Substitutions in a minibinder directed at a Panacea domain protein

The binder covered an arginine-rich helical stretch bearing an exposed tryptophan, together with a neighbouring patch of loops and aromatic side chains. This surface belonged to an antitoxin SocA-like Panacea domain-containing protein from unclassified Betaproteobacteria. All structures and binding changes were computed by a structure prediction model, and none was measured.

Target sequence: MPSHFEFEPEKALAVAAYLADRTGETMYTILKMIYVVDRLHLERYGRPVTGDDFIAMEQGACPSKIYDSMKALRGEHKKNWLPESERFLKVDPETFDVDVFDMPSLDVLSESDIECLDAVISALKRKGRWHIRRLAHDSAWKATDRNKPMDLITIAESLNDGAMVAKHLQERFQ

Starting binder, 82 residues: MKEKLEKLEKLKKFIEFLWRILRFLGNKLEKKHPIGPDWVPKGKKGKIAQFLYDFLDEMDEIIDDMDEEVDRKIKEVKEKMK

Co-folded model of the target and the binder:
Amino acid sequence: MPSHFEFEPEKALAVAAYLADRTGETMYTILKMIYVVDRLHLERYGRPVTGDDFIAMEQGACPSKIYDSMKALRGEHKKNWLPESERFLKVDPETFDVDVFDMPSLDVLSESDIECLDAVISALKRKGRWHIRRLAHDSAWKATDRNKPMDLITIAESLNDGAMVAKHLQERFQ
Amino acid sequence: MKEKLEKLEKLKKFIEFLWRILRFLGNKLEKKHPIGPDWVPKGKKGKIAQFLYDFLDEMDEIIDDMDEEVDRKIKEVKEKMK
């Protein structure tokens, strides 16, 4: 069983819009931020926010379904996993800018989801997008063959208190 | 203790300056060697770009390690002041 958490399409849409609206970053940085958010929420609370699968791409961990969705919003023939996302988001095919021209409901995001989103936004604003890129080249990424799915247990083991989180996930999903 | 905390806060500001330098260098590198999520190095130019991005990552790690150490010391000093 590759993924142990279900993808949360409504949360993923809200997360992408939240990050784009508050940061003005391109899809490249937003995709890396989503990995860092899911990883941070896993560290603190034992579950991700979006529940996407992460691929060890050359330029860092990448959420696969959200990436396909952003490519679809950019005009490519890919499955769009984000419900009605074209009503809220546009991805510029030349600049990769993610424009938020209307906000989706954020009601699906819990307090802990927002806490982690705000923490990663703060890190971006303080340390810059290149710091976010480095975080996406973590030990879990290094342990994964290029363009292959990153294992959730391996990601958990790379975290603070990682052995405890990894044991929790193993017990939960046996 | 107050004097030690003031020195640590000044060091924190210097680290903020280092973060700004890193952003400037990374942004300049990206203008010459644009990357996207699925970018891979191709040829000699691609290998040079990858080396420079790897170097940027090494610098980021050094700055981050310093930042974490300073945060730890600030926390220690504040606990001793209670």
């Amino acid at each position: 069983m590759p993924s142990h958490f279900e993808f949360e399409p409504e949360k993923a849409l809200a997360v992408a819009a939240y990050l784009a609206d508050r940061t003005g970053e391109t899809m490249y940085t937003i995709l890396k931020m989503i990995y860092v958010v899911d990883r941070l929420h896993l560290e603190r609370y034992g579950r991700p926010v979006t529940g996407d699968d992460f691929i060890a791409m050359e330029q860092g961990a990448c959420p696969s379904k959200i990436y396909d969705s952003m490519k679809a919003l950019r005009g490519e023939h890919k499955k769009n996993w984000l419900p009605e996302s074209e009503r809220f988001l546009k991805v510029d095919p030349e600049t990769f800018d993610v424009d938020v021209f209307d906000m989706p409901s954020l009601d699906v995001l819990s307090e802990s989801d927002i806490e982690c989103l705000d923490a990663v936004i703060s890190a971006l604003k303080r340390k810059g997008r290149w710091h976010i890129r480095r975080l996406a080249h973590d030990s879990a990424w290094k342990a994964t063959d290029r363009n292959k799915p990153m294992d959730l247990i391996t990601i958990a083991e790379s975290l603070n208190d990682g052995a405890m989180v990894a044991k929790h996930l193993q017990e939960r999903f046996q | 203790m107050k004097e030690k905390l003031e020195k640590l806060e000044k060091l924190k500001k210097f680290i903020e300056f280092l973060w700004r330098i890193l952003r400037f260098l990374g942004n300049k590198l990206e203008k010459k060697h644009p990357i996207g999520p699925d970018w891979v190095p191709k040829g000699k130019k691609g290998k040079i770009a990858q080396f420079l991005y790897d170097f940027l990552d090494e610098m980021d790690e050094i700055i981050d390690d310093m930042d974490e150490e300073v945060d730890r010391k600030i926390k220690e000093v504040k606990e001793k002041m209670k």

The binder's two helices faced target residues Arg126 to Arg134, while its connecting loop reached target Tyr28, Glu58, Gln59 and Tyr67. Each round modified the current lead, initially the starting binder, and was judged against it. Only improvements were carried forward.

In the first round, G26R was predicted to lower affinity. Gly26, in the binder's first helix, had only grazed target Trp130. Arginine leaned against that ring, but binder Asn27 and Leu56 lost their hold on it, suggesting that the long side chain crowded its neighbours.

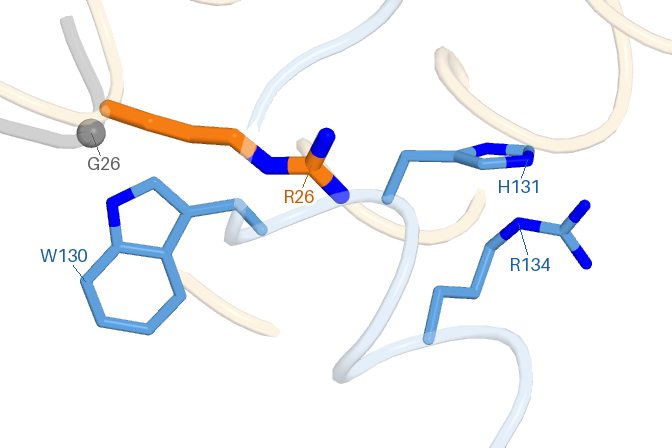
G26R near target Trp130, His131 and Arg134, with the old side chain gray, the new one orange and target residues blue. Each close-up shows one of several predicted models, with close polar atoms joined by dashes; a bond that most other predictions lack is treated as absent in the text.

D64I gave a probably weaker binder in the model. Asp64, in the second helix, had formed salt bridges with target Lys127 and Arg134 and touched His131. Isoleucine merely rested against Lys127, and the missing charge plausibly outweighed new contacts in the binder's loop.

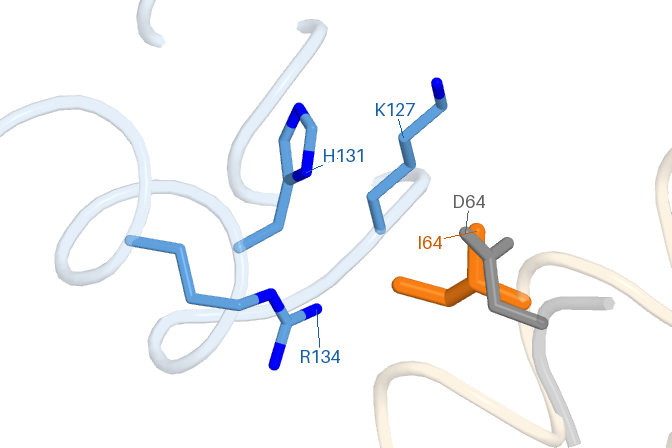
D64I near target Lys127, His131 and Arg134, with the old binder overlaid on the new pose.

For the N27Q variant, predicted binding was far worse. Asn27, in the first helix, had hydrogen bonded to target Arg129 and Trp130, whereas glutamine only brushed Arg129. The extra methylene apparently carried the amide out of position.

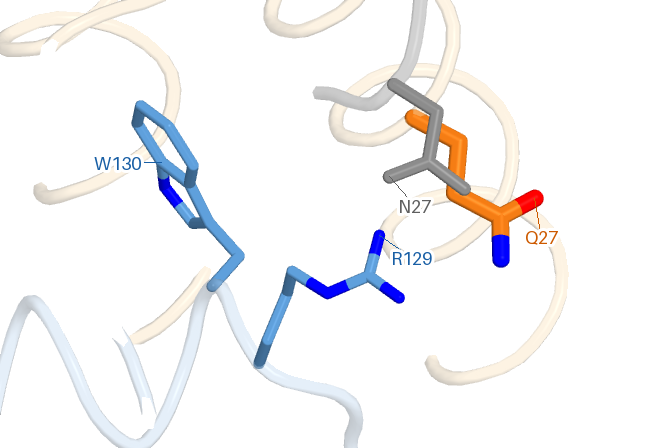
N27Q beside target Arg129 and Trp130.

With W19D + L56Y + D60W, the complex was expected to form much less readily. Binder position 19 lost its contacts with target Lys127 and His131, while Tyr56 stayed against Trp130. Trp60 also met Trp130 but gave up the aspartate's hydrogen bond to His131 and salt bridge to Arg134. Either loss could have contributed.

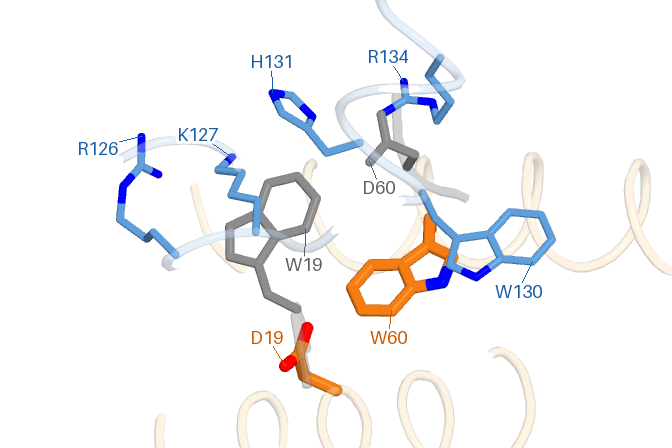
D60W and W19D with target Arg126, Lys127, Trp130, His131 and Arg134.

The model suggested that V40I + D60P + E61L greatly hindered recognition. In the binder's loop, Ile40 left target Glu58. In its second helix, Leu61 still touched target Arg134, but Pro60 made only nonpolar contact with Trp130 and His131. Proline may also have strained the helix, although the effects could not be separated.

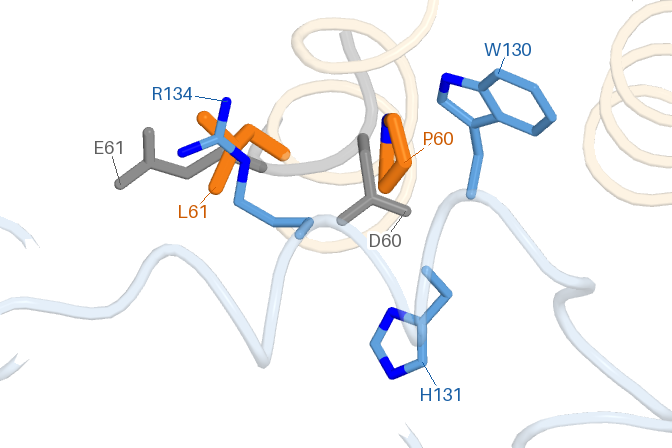
D60P and E61L facing target Trp130, His131 and Arg134.

When E30Y + D57E + D67F was applied, predicted binding went down. Binder Tyr30 exchanged a salt bridge with target Arg129 for a hydrogen bond to Thr26, and Phe67 abandoned the bridges to Arg126 and Lys127. Glu57 preserved the bridge to target Arg133, so the loss of acidic groups was the likelier cause.

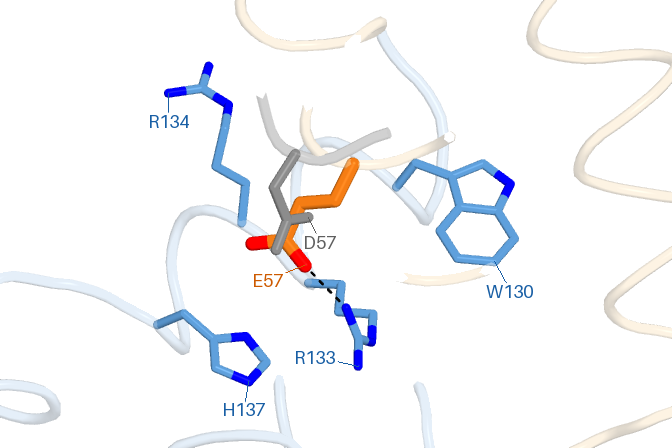
D57E with target Trp130, Arg133, Arg134 and His137.

In silico, E61Q left affinity about the same. Glutamine lay along target Arg134, as the glutamate had, and added a hydrogen bond to it. A negative charge seemed dispensable at this second-helix position.

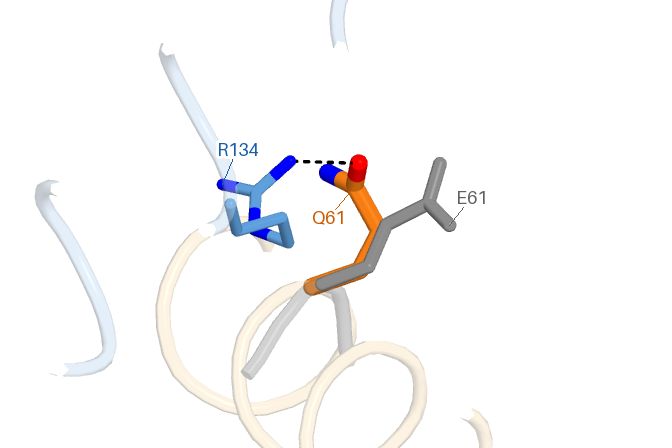
E61Q beside target Arg134.

E16D gave a probably stronger binder in the model. The shorter first-helix side chain kept the salt bridge with target Arg126 but no longer lay against that residue, and binder Trp39 lost contact with target Gln59. Aspartate may have placed the charge more favorably, though the contacts did not explain the gain. This variant became the current lead.

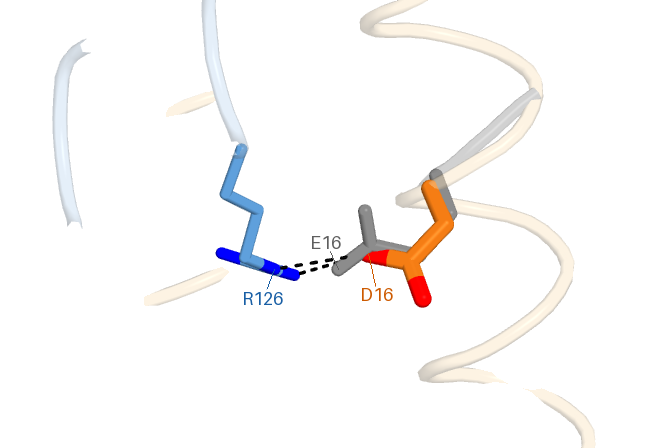
E16D beside target Arg126.

For the Y53M variant, predicted binding was essentially unchanged. Methionine replaced tyrosine against target Trp130, while surrounding contacts rearranged with both gains and losses. A flexible hydrophobic side chain appeared adequate at this second-helix position, but the current lead retained tyrosine.

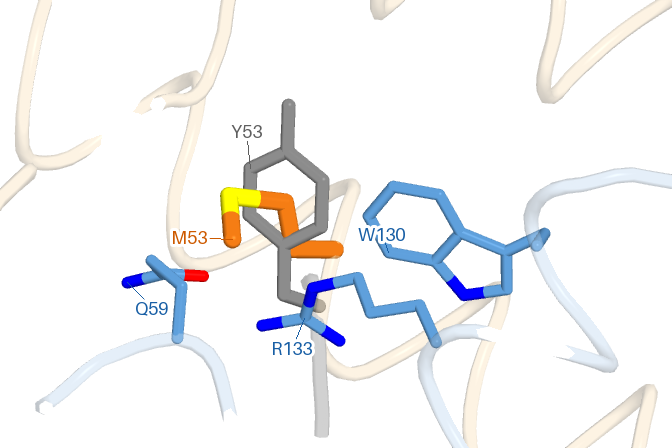
Y53M with target Gln59, Trp130 and Arg133.

With R23E, the complex was expected to form about as readily. Arg23, in the first helix, had hydrogen bonded to the backbone of target Arg126 and touched Gly128. Glutamate made only glancing contact, but binder Arg20 took over the backbone bond, which may explain why the charge reversal was tolerated.

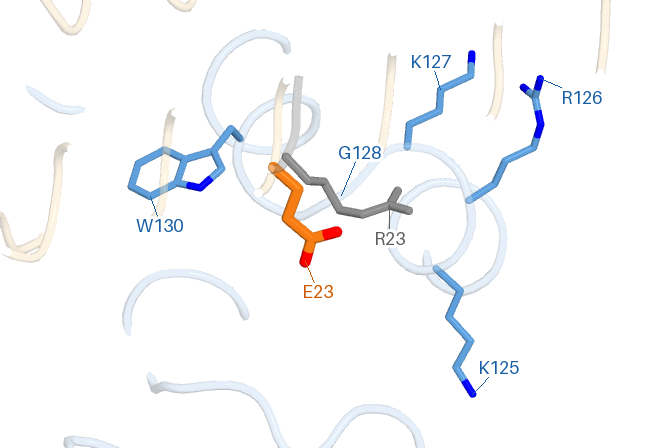
R23E near target Lys125, Arg126, Lys127, Gly128 and Trp130.

The model suggested that E61D hindered recognition. Aspartate remained against target Arg134 and even gained a salt bridge, so the contacts did not account for the decline. Since glutamine had been tolerated, side-chain length or helix preference may have mattered more than charge.

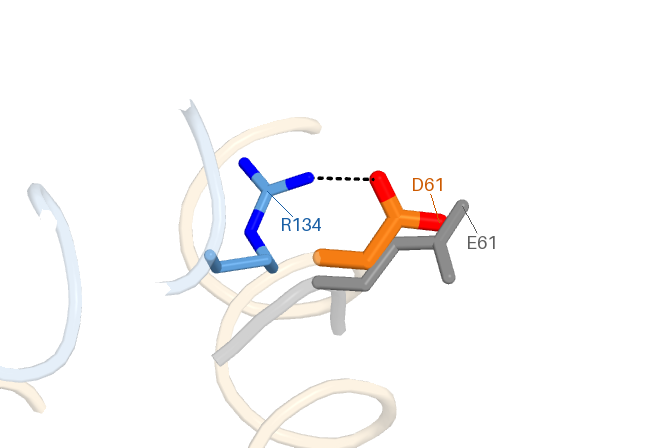
E61D beside target Arg134.

When D67T was applied, predicted binding fell sharply. Asp67, in the second helix, had paired with target Arg126, whereas threonine found no stable partner. The binder shifted, and its Asp16 also lost Arg126, suggesting that the position 67 carboxylate helped anchor this end of the interface.

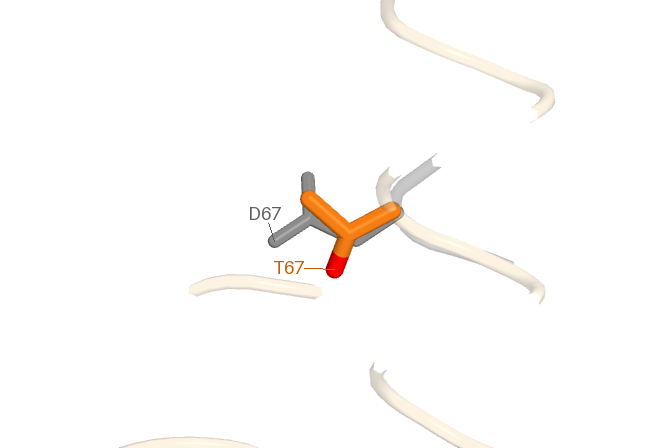
D67T, with the old binder overlaid on the new pose and no target residue close enough to be drawn.

In silico, G36P + D57E + D71T raised affinity. Where glycine had skimmed target Gln59, binder Pro36 settled against Tyr28 and may have stiffened the loop. Glu57 kept the bridge to target Arg133 and extended to Trp130 and a hydrogen bond with His137. Binder position 71 made no lasting contact before or after. No substitution could be credited alone, particularly as D57E had also appeared in an unfavorable combination. All three entered the current lead.

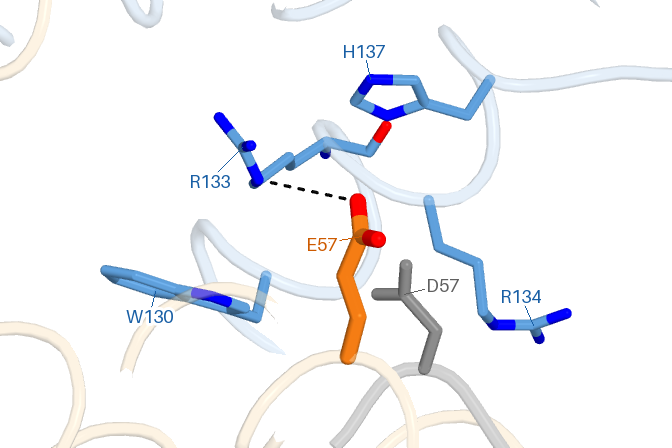
D57E among target Trp130, Arg133, Arg134 and His137.

K12E + I35H + D60F gave a probably much weaker binder in the model. Glu12 removed a positive charge near target Arg126 without forming a contact, and His35 touched Gln59 as isoleucine had. Phe60 retained only target Trp130, losing the polar bonds to His131 and Arg134. That loss was the likeliest cause, although it was not isolated.

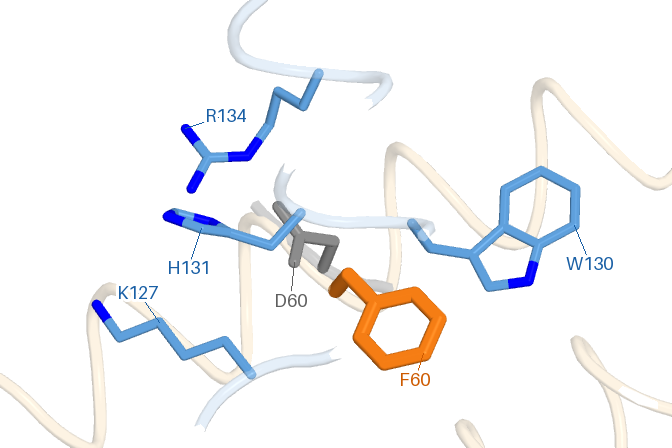
D60F with target Lys127, Trp130, His131 and Arg134.

For the V40I + L56I + D64E variant, predicted binding was worse. Ile56 stayed against target Trp130 and Glu64 kept the bridges to Lys127 and Arg134, but Ile40 scarcely reached Glu58. Binder Arg23 and Leu29 also lost contacts, so these conservative changes may together have disturbed the fit.

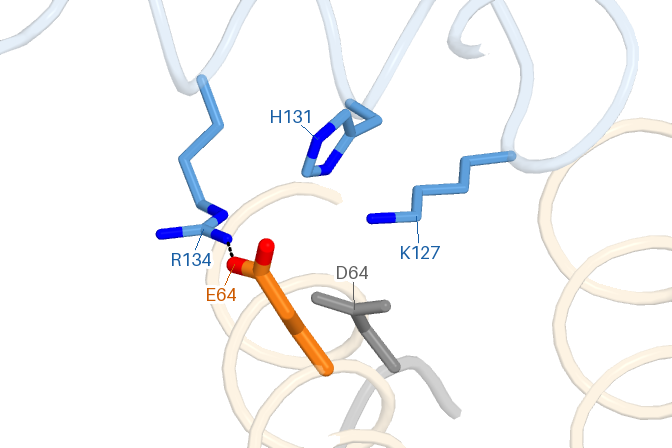
D64E facing target Lys127, His131 and Arg134.

With L29W + P37F + Q50N, the complex was expected to form much less readily. Phe37 spread beyond the proline's site around target Tyr28, Met57, Cys62 and Tyr67, reaching Leu31, Lys32 and Gly60. However, binder Trp29 left target Trp130, Asn50 lost the hydrogen bond to target Gln59, and binder Asp38 released target Tyr67. The wider loop contact apparently could not compensate.

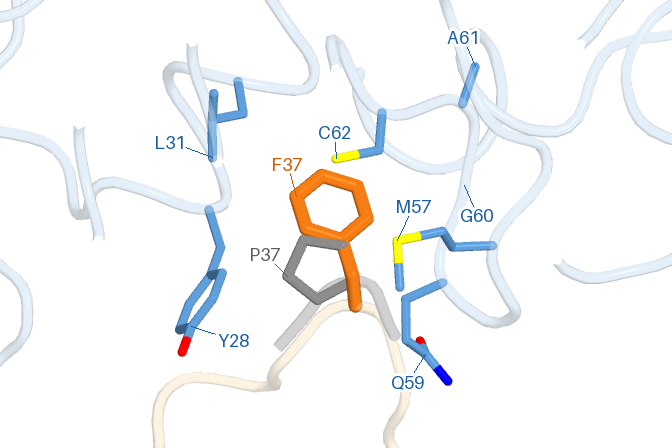
P37F with target Tyr28, Leu31, Met57, Gln59, Gly60, Ala61 and Cys62.

The model suggested that I35L + V40P + E61K greatly hindered recognition. Binder position 35 moved from target Gln59 to Arg133, Pro40 nearly lost Glu58, and Lys61 placed a positive charge against Arg134. Loop distortion and charge repulsion were both plausible causes.

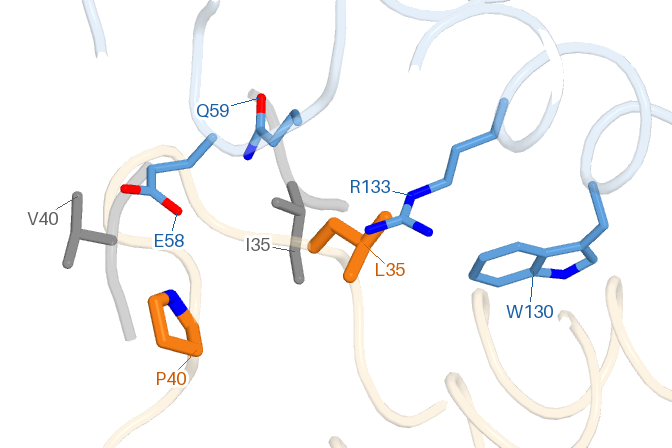
I35L and V40P with target Glu58, Gln59, Trp130 and Arg133.

When W19F was applied, predicted binding dropped steeply. Phenylalanine still lay against target Lys127, while binder Arg23 lost some contact with Arg126 and binder Asp67 gained a bridge to Lys127. These modest changes did not explain so large an effect, though the bigger indole may have supported the first helix's placement.

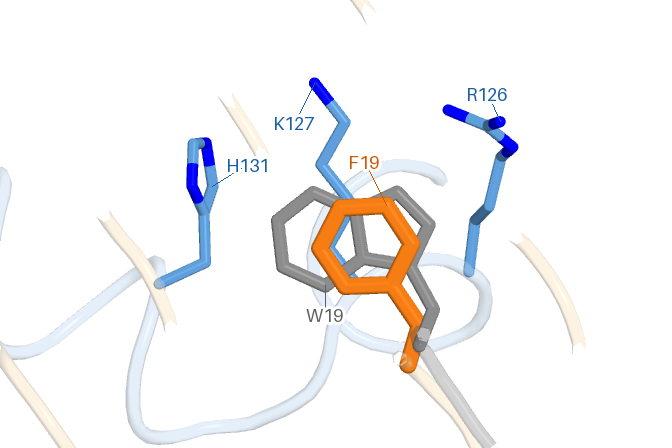
W19F near target Arg126, Lys127 and His131.

The best design carried E16D + G36P + D57E + D71T. It was predicted to bind far better than the starting binder, with a confidently modelled interface.

Final sequence: MKEKLEKLEKLKKFIDFLWRILRFLGNKLEKKHPIPPDWVPKGKKGKIAQFLYDFLEEMDEIIDDMDEEVTRKIKEVKEKMK

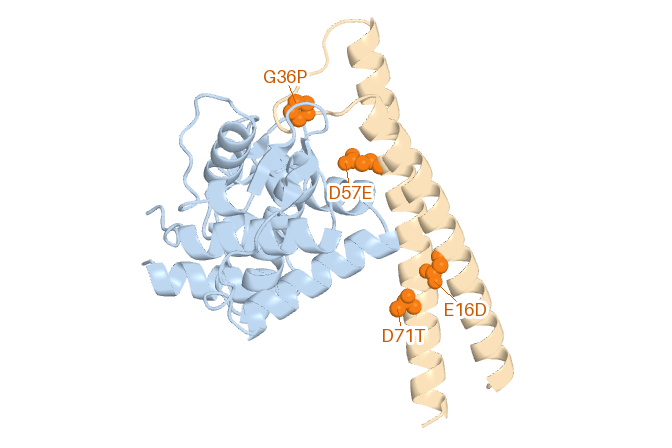
The final complex, with the target pale blue, the binder pale orange and side chains that differ from the start shown as orange spheres.

Overall, the predictions favored acidic binder side chains along the target's basic stretch: Asp16 and Asp67 at Arg126, Asp64 between Lys127 and Arg134, Asp60 at His131 and Arg134, and Glu30 and Glu57 at Arg129 and Arg133. Support was most direct for binder positions 16, 64 and 67, which were changed singly. The model also preferred the large Trp19 against target Lys127 and the short amide of Asn27 at Arg129. Target Trp130 was flanked by hydrophobic binder residues at 29, 53 and 56, and the favored loop presented Pro36 and Pro37 to target Tyr28 and Val40 to Glu58, although the evidence for the loop came only from combined substitutions.

The model tolerated methionine at binder position 53, glutamine at 61 and glutamate at 23. It disfavored arginine at 26, glutamine at 27, phenylalanine at 19, aspartate at 61 and the uncharged replacements tried at 64 and 67, as well as every combination that removed Asp60 or Val40. Added bulk or extra contacts did not reliably improve predicted binding, especially when they came at the cost of existing polar bonds.